Ranking minibinder variants against a DUF4840 protein

The target is a DUF4840 domain-containing protein from Alistipes.

Target sequence: MRKSILFLWILLLLGTGGCWGQDDYLNENSPYYKALQAYVNRCFVKPAGEILTEAPVRIASELPVTIDEVTFIDMQRPDLKKKVNKLKQEGHKDYAQAISLSPVKTFGDTLSVHVDQITLSFRGKRLFTGTGSALIVDFLYDREKKTYVIIDIRWQGI

Starting binder sequence: SLFEEFMKAYEQFREGKISFEEFKEKVFELMKKGGNESKEGRKEIAKALRKLVKNLSPDKKRIAEEILDRIEHRPEGNFFFRVLFLLNYLGQ

Folding the sequences together gives this model.
């Protein structure tokens, strides 16, 4: 069997697998991408440049991603302290603003993605993480469009 | 009040005096004002909006009803943003 035929057969099997579990986790149709885009567009102070991102491994492996001129970069990096200090200086703050993505939450047909705002700072070699408000994006699967559509966007928390 | 402005625009749309797109534009202007609606106001507006979803296909109605549930029952966030979200979905 030729490799191209086998590869096509594997792609067909992946295409029949499920709702969204076989998509690239950060393609533009995914709930995670749409939630990050909502975050960029819904912040009161519009973010620019790079945002350190804590995410599940499968999502983090697809970083960096640029959405509407904002680049989400992986927080799990060997130069984290240097990057945090650079972002602190650029923001004129004692911390760097960052985000945390948790795995989607499901309730029946509804998915929710939380984009948690967090703060990062170093005290010596030790990383400290603070928590803030979260943007919550609710999705429902549209069977006619065969994709998740946003049904609500809200801020939660302190 | 924003409730009265909405109901006026809604009735104009239902009477055919303004188009669906003109109705969405009026809701967008209400969204920008950013006021909140009382529990009673949300219930009345959701009731009015349910008339727009009665004859949708089952799947489209299912999604519209979930958006309507959030319009009626969530006090936080921008109320008219949720209403506009429903109208944009219906216009697809």
């Amino acid at each position: 069997m030729r490799k191209s035929i086998l590869f096509l057969w594997i792609l067909l099997l992946l295409g029949t697998g499920g709702c969204w579990g076989q998509d690239d986790y950060l393609n533009e149709n995914s709930p995670y991408y749409k939630a990050l885009q909502a975050y960029v567009n819904r912040c009161f102070v519009k973010p620019a440049g790079e945002i350190l991102t804590e995410a599940p491994v499968r999502i983090a492996s697809e970083l960096p991603v640029t959405i509407d001129e904002v680049t989400f970069i992986d927080m799990q990096r060997p130069d984290l302290k240097k990057k945090v200090n650079k972002l602190k200086q650029e923001g004129h703050k004692d911390y760097a603003q960052a985000i945390s993505l948790s795995p989607v939450k499901t309730f029946g047909d509804t998915l929710s993605v939380h984009v948690d705002q967090i703060t990062l700072s170093f005290r010596g070699k030790r990383l400290f993480t603070g928590t803030g408000s979260a943007l919550i994006v609710d999705f429902l699967y549209d069977r006619e469009k065969k994709t998740y559509v946003i049904i609500d966007i809200r801020w939660q928390g302190i | 009040s924003l409730f009265e402005e909405f109901m006026k625009a809604y009735e104009q749309f239902r009477e055919g005096k303004i188009s669906f797109e003109e109705f969405k534009e009026k809701v967008f202007e209400l969204m920008k004002k950013g006021g909140n609606e009382s529990k009673e106001g949300r219930k009345e507006i959701a009731k009015a909006l349910r008339k727009l979803v009665k004859n949708l296909s089952p799947d489209k109605k299912r999604i519209a009803e979930e958006i309507l549930d959030r319009i009626e029952h969530r006090p936080e966030g921008n109320f008219f943003f949720r209403v506009l979200f429903l109208l944009n979905y219906l216009g697809q």

All structures and binding outcomes here are computed predictions, not measurements.

Problem. The starting binder is the first incumbent, the design to beat. What does R70P, in its fourth helix, do?

Solution. R70P is computed to be strongly unfavorable. Binder Arg70 forms a salt bridge with target Asp138 and rests against Ile151 and Asp152. The proline candidate cannot be placed reliably on the target, so its contacts are unknown. Proline lacks a backbone amide hydrogen and probably disrupts the helix.

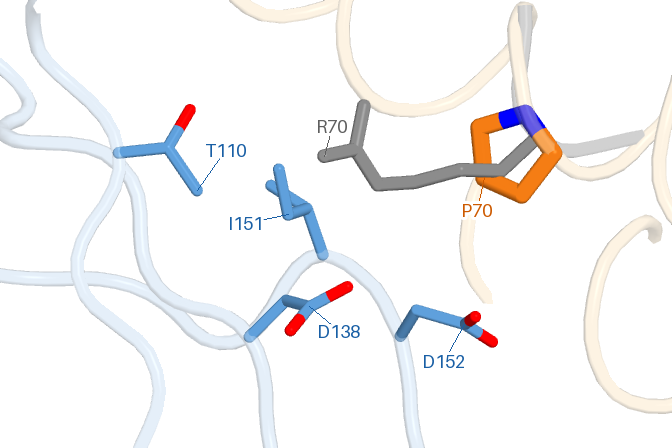
R70P overlaid on the earlier pose, with the old side chain gray, the new one orange, and target Asp138, Ile151 and Asp152 blue. These views use one predicted model apiece and draw its polar contacts as dashes; the discussion ignores those that don't recur across predictions.

Problem. How does D59E, in the binder's fourth helix, fare?

Solution. The mutation is computed to be favorable and joins the incumbent. Like aspartate, glutamate pairs with target Arg143 and hydrogen bonds to its backbone, despite the nearby negative charge of Asp142. It also reaches target Glu144. The extra methylene may fit this loop better, although a few contacts elsewhere disappear.

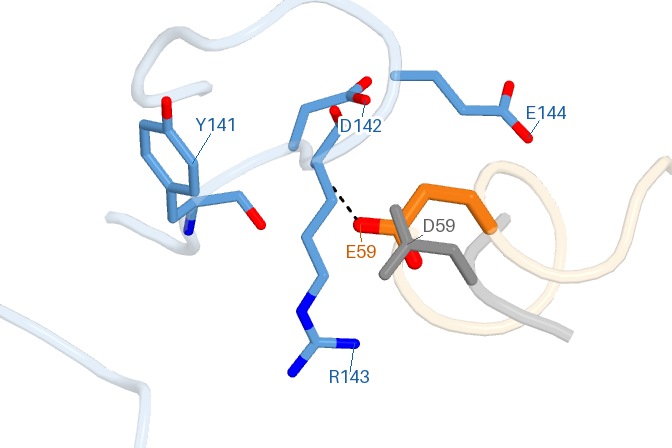
D59E beside target Asp142, Arg143 and Glu144.

Problem. What follows from F81M in the binder's fifth helix?

Solution. The computed effect is neutral, so the incumbent keeps Phe81. Its ring touches target Arg42 and Ile153, whereas methionine touches only Ile153. Contacts gained elsewhere may offset the loss.

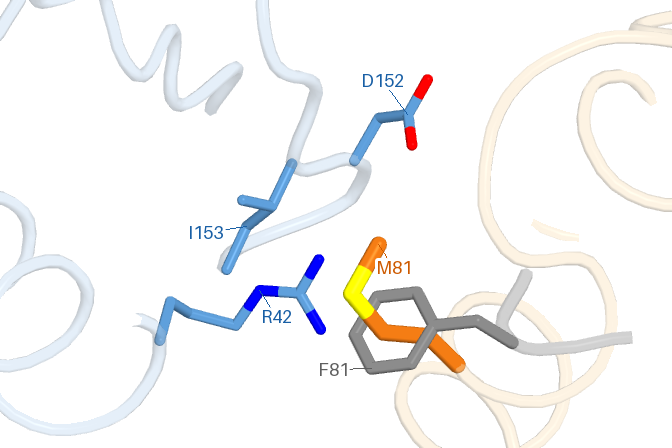
F81M with target Arg42 and Ile153.

Problem. R62K exchanges one positive residue for another in the fourth helix. What is the effect?

Solution. This candidate is computed to be strongly unfavorable. Binder Arg62 forms a salt bridge with target Asp109, lies against Leu140 and hydrogen bonds to the Tyr141 backbone. Lysine loses all of these while remaining near the positive target Arg143. Arginine's broad guanidinium group appears to supply something that charge alone cannot.

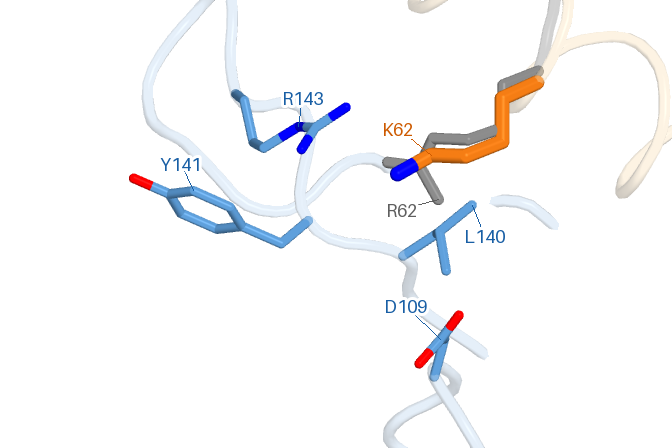
R62K among target Asp109, Leu140, Tyr141 and Arg143.

Problem. What does R62W do at the same position?

Solution. It too is computed to be strongly unfavorable, and the binder keeps Arg62. Tryptophan touches target Asp109 and Leu140 but makes neither the salt bridge nor the backbone hydrogen bond. Both replacements lose these polar contacts, which suggests that bulk is no substitute for them either.

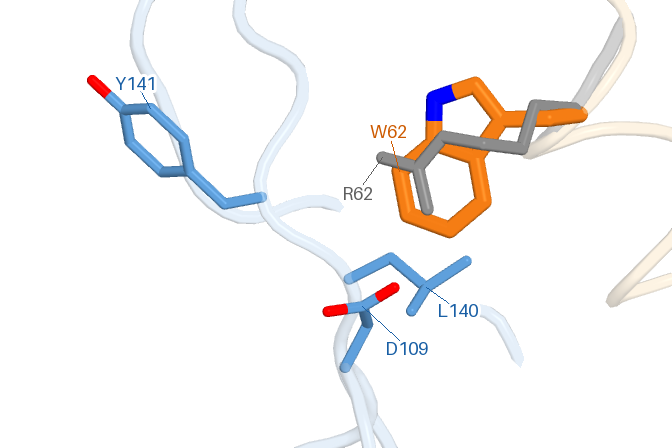
R62W near target Asp109, Leu140 and Tyr141, with the old binder overlaid on the new pose.

Problem. How does S57R, in a binder loop, compare with the incumbent?

Solution. S57R is computed to be neutral and is not kept. Serine only grazes target Glu144, while arginine forms a salt bridge with it. However, binder Glu59 loses its bridge to target Arg143, so one ion pair may simply replace another.

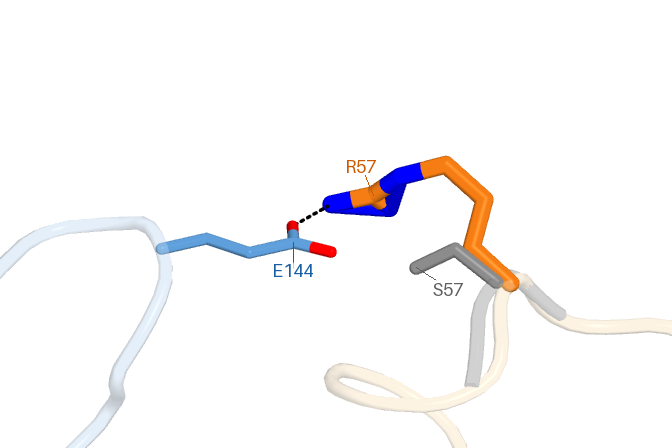
S57R next to target Glu144.

Problem. What happens when E59Q puts an amide in place of the binder's acid?

Solution. The change is computed to be unfavorable. Glutamine touches target Asp142 and Glu144 but gives up both the salt bridge and the backbone hydrogen bond to Arg143. Since its length matches glutamate's, the negative charge probably helps seat this side chain.

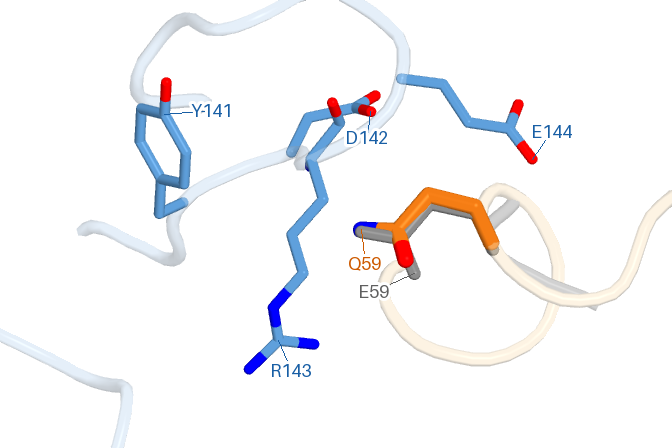
E59Q with target Asp142, Arg143 and Glu144.

Problem. Where does F85V, in the binder's fifth helix, rank?

Solution. Computed to be favorable, it joins D59E in the incumbent. Valine lies against target Ile150 and Ile151, just as phenylalanine does. Elsewhere, binder Ser57 gains a hydrogen bond to target Glu144, and binder Gln92 meets target Lys145. A smaller hydrophobic group may let the helix settle better against the target strand.

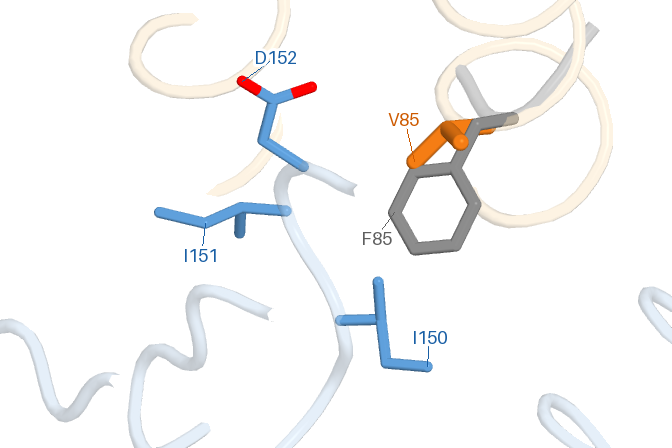
F85V by target Ile150, Ile151 and Asp152, with the old binder overlaid on the new pose.

Problem. What does K32I do in the binder's second helix?

Solution. Its computed effect is neutral, and the incumbent stands. Neither lysine nor isoleucine keeps a lasting contact with the target, which probably explains the indifference.

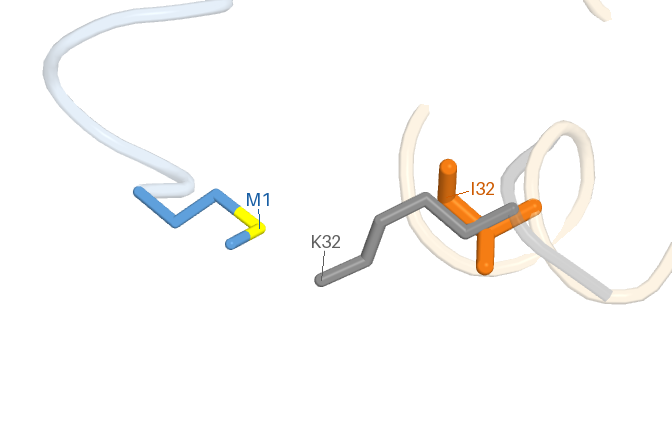
K32I shown with target Met1.

Problem. With Val85 now in the binder, how does E59D fare?

Solution. E59D is computed to be unfavorable. Aspartate still touches target Arg143, but here loses the salt bridge and backbone hydrogen bond, and sits near the negative target Glu144. Together, the variants at this position suggest that both reach and charge matter.

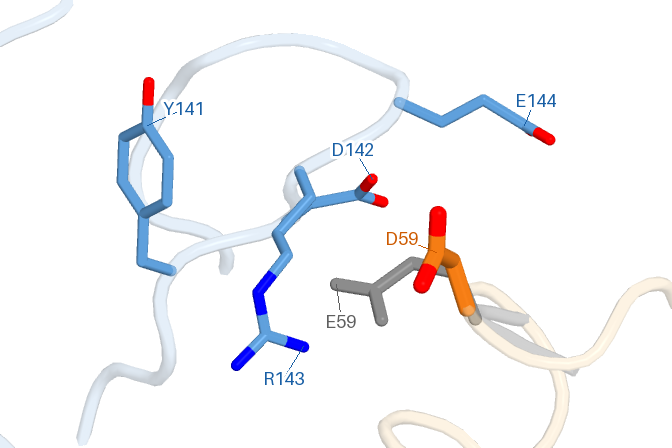
E59D near target Asp142, Arg143 and Glu144.

Problem. What does F81M do in the D59E/F85V incumbent?

Solution. Here it is computed to be favorable and is carried forward. Methionine preserves the ring's contacts with both target Arg42 and Ile153, and binder Val85 gains contact with target Asp152. Only F85V distinguishes this candidate from the earlier F81M, so the two positions, a helical turn apart, seem to influence each other's fit.

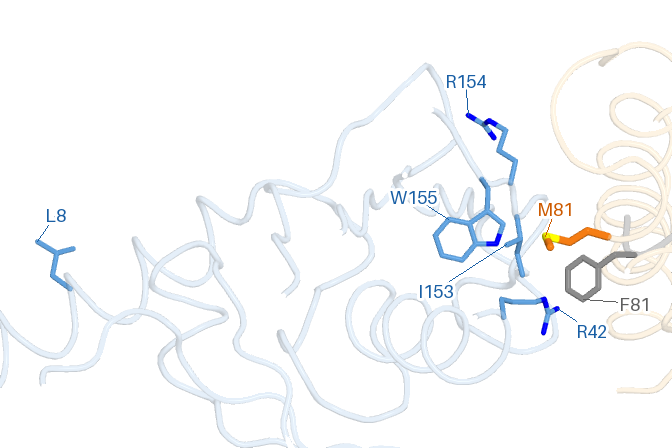
F81M among target Arg42, Ile153, Arg154 and Trp155.

Problem. How does K60R, in the fourth helix, compare?

Solution. The candidate is computed to be neutral and is set aside. Lysine only brushes target Glu144, and arginine approaches the positive target Lys145. Neither appears to contribute much.

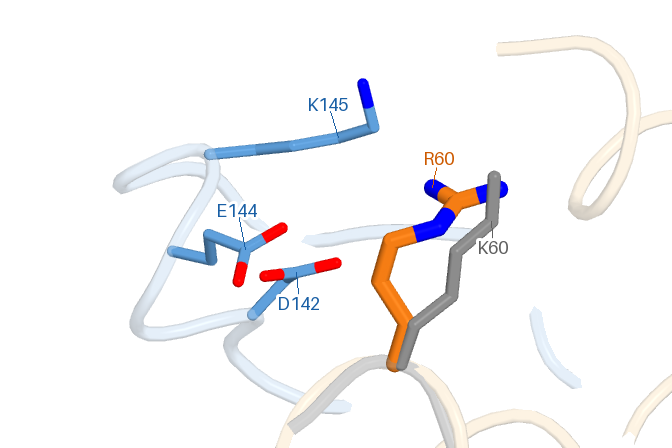
K60R with target Asp142, Glu144 and Lys145.

Problem. What is the effect of R70A in the same helix?

Solution. R70A is computed to be unfavorable. The incumbent's Arg70 lies across target Ile151 and Asp152, while alanine scarcely reaches Asp152. Because alanine suits helices, this result suggests that the long side chain itself is useful, apart from any backbone damage proline may cause.

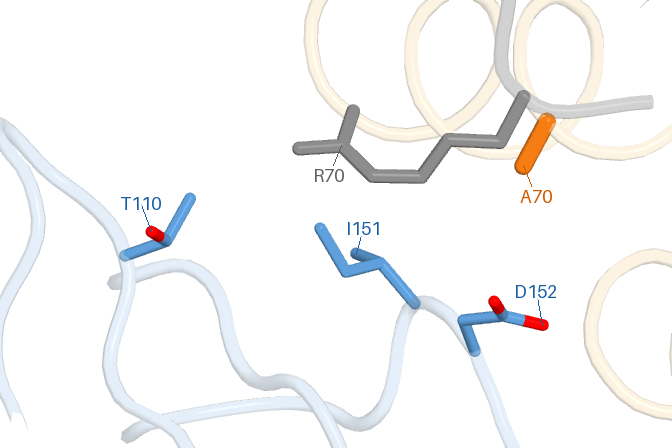
R70A beside target Thr110, Ile151 and Asp152.

Problem. What follows from V85K in the fifth helix?

Solution. This mutation is computed to be strongly unfavorable. Binder Val85 now touches the target strand from Ile150 through Ile153. Lysine retains only Ile150 and comes near the positive target Arg42, while binder Met81 loses target Ile153. Repulsion and the cost of putting charge on a largely hydrophobic patch are likely causes.

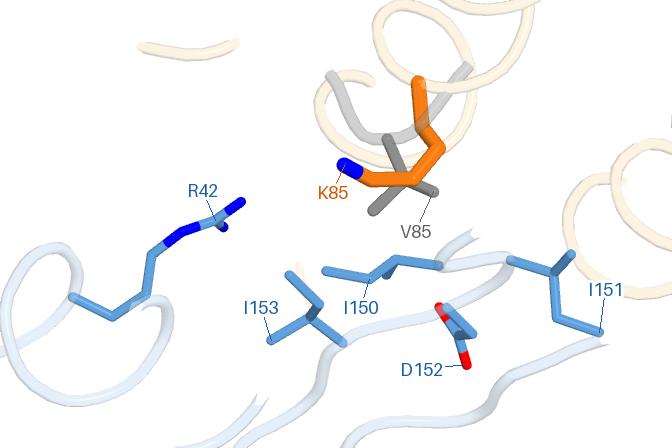
V85K with target Arg42 and Ile150 through Ile153.

Problem. How does R74Q, in a binder loop, fare?

Solution. It is computed to be neutral, leaving the incumbent unchanged. Arginine's salt bridges to target Asp138 and Asp152 vanish, and glutamine makes no stable contact. Binder Arg70 takes up both acids, which may compensate.

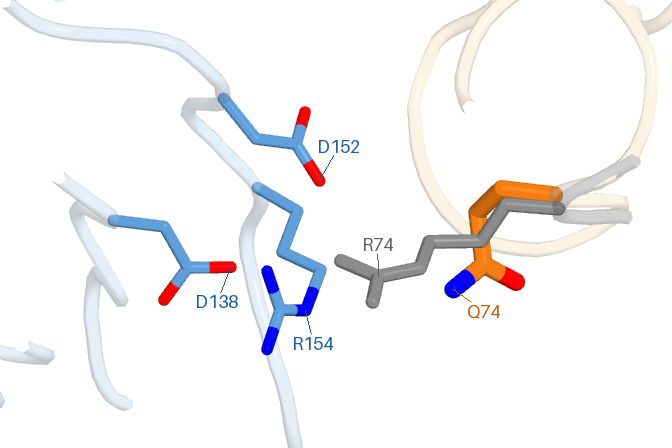
R74Q near target Asp138, Asp152 and Arg154.

Problem. What does R82K do in the fifth helix?

Solution. The exchange is computed to be neutral and is not adopted. Lysine keeps the salt bridge to target Asp152, though not arginine's packing against it. Binder Arg70 again takes over the bridges of binder Arg74. Positive charge may be sufficient at position 82.

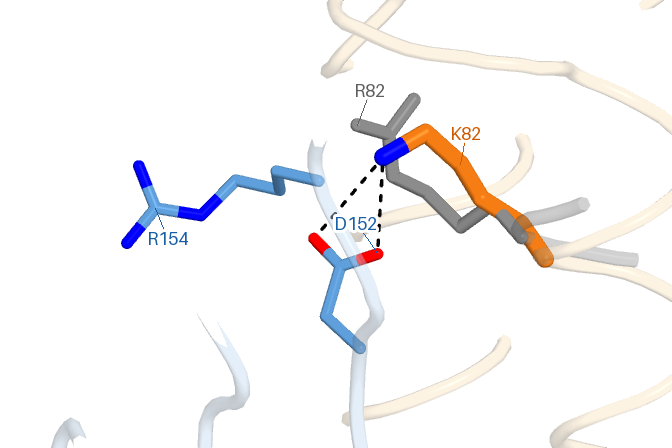
R82K beside target Asp152 and Arg154.

Problem. Where does Y89N, also in the fifth helix, rank?

Solution. Y89N is computed to be unfavorable. Tyrosine hydrogen bonds to target Asp142 and rests on Val149. Asparagine trades both for a hydrogen bond to the target Ile150 backbone, which apparently does not repay the loss of the ring and its hydroxyl.

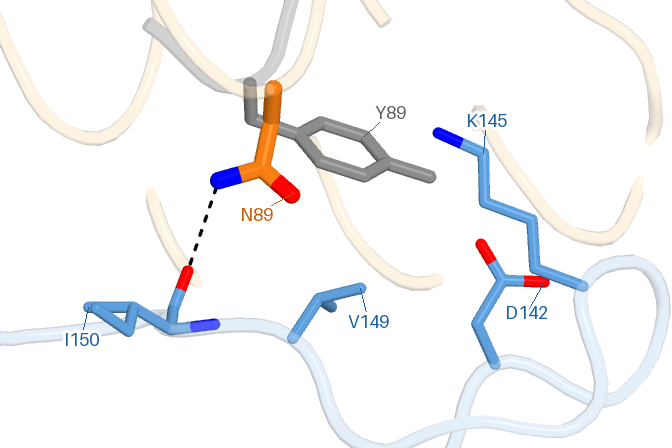
Y89N with target Asp142, Val149 and Ile150.

The best design overall is D59E/F81M/F85V, computed to be strongly favorable relative to the start.

Final binder sequence: SLFEEFMKAYEQFREGKISFEEFKEKVFELMKKGGNESKEGRKEIAKALRKLVKNLSPEKKRIAEEILDRIEHRPEGNFFMRVLVLLNYLGQ

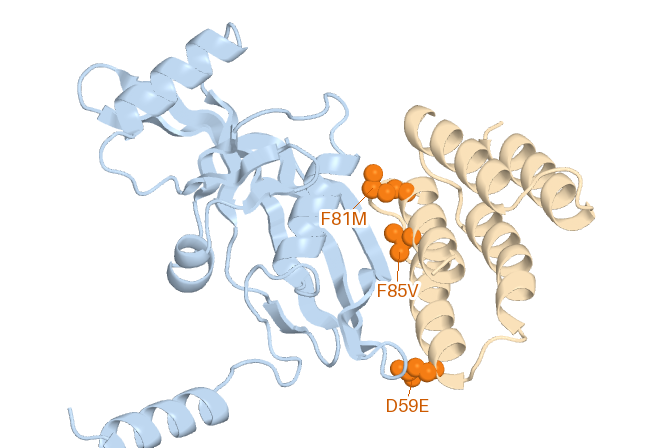
The final complex, with the target pale blue, the binder pale orange and side chains that differ from the start as orange spheres.

The predictions favor a binder whose fourth and fifth helices cover the target strands around Leu140 and Val149 through Ile153. On the binder, they prefer a compact hydrophobic valine at 85, methionine at 81 alongside that valine, tyrosine at 89 and the long arginine at 70. Binder Ile63, Glu66 and Ile67 also cover this surface, although no candidate tests them.

Among the binder's polar contacts, the predictions favor Glu59 for engaging target Arg143, and Arg62 for bonding to the target Tyr141 backbone. Binder positions 32, 57, 60, 74 and 82 each tolerate the one replacement tried. For predicted binding, the changes most to avoid are proline at 70, lysine or tryptophan at 62 and lysine at 85, followed by shortening or neutralizing Glu59 and trimming Arg70 or Tyr89.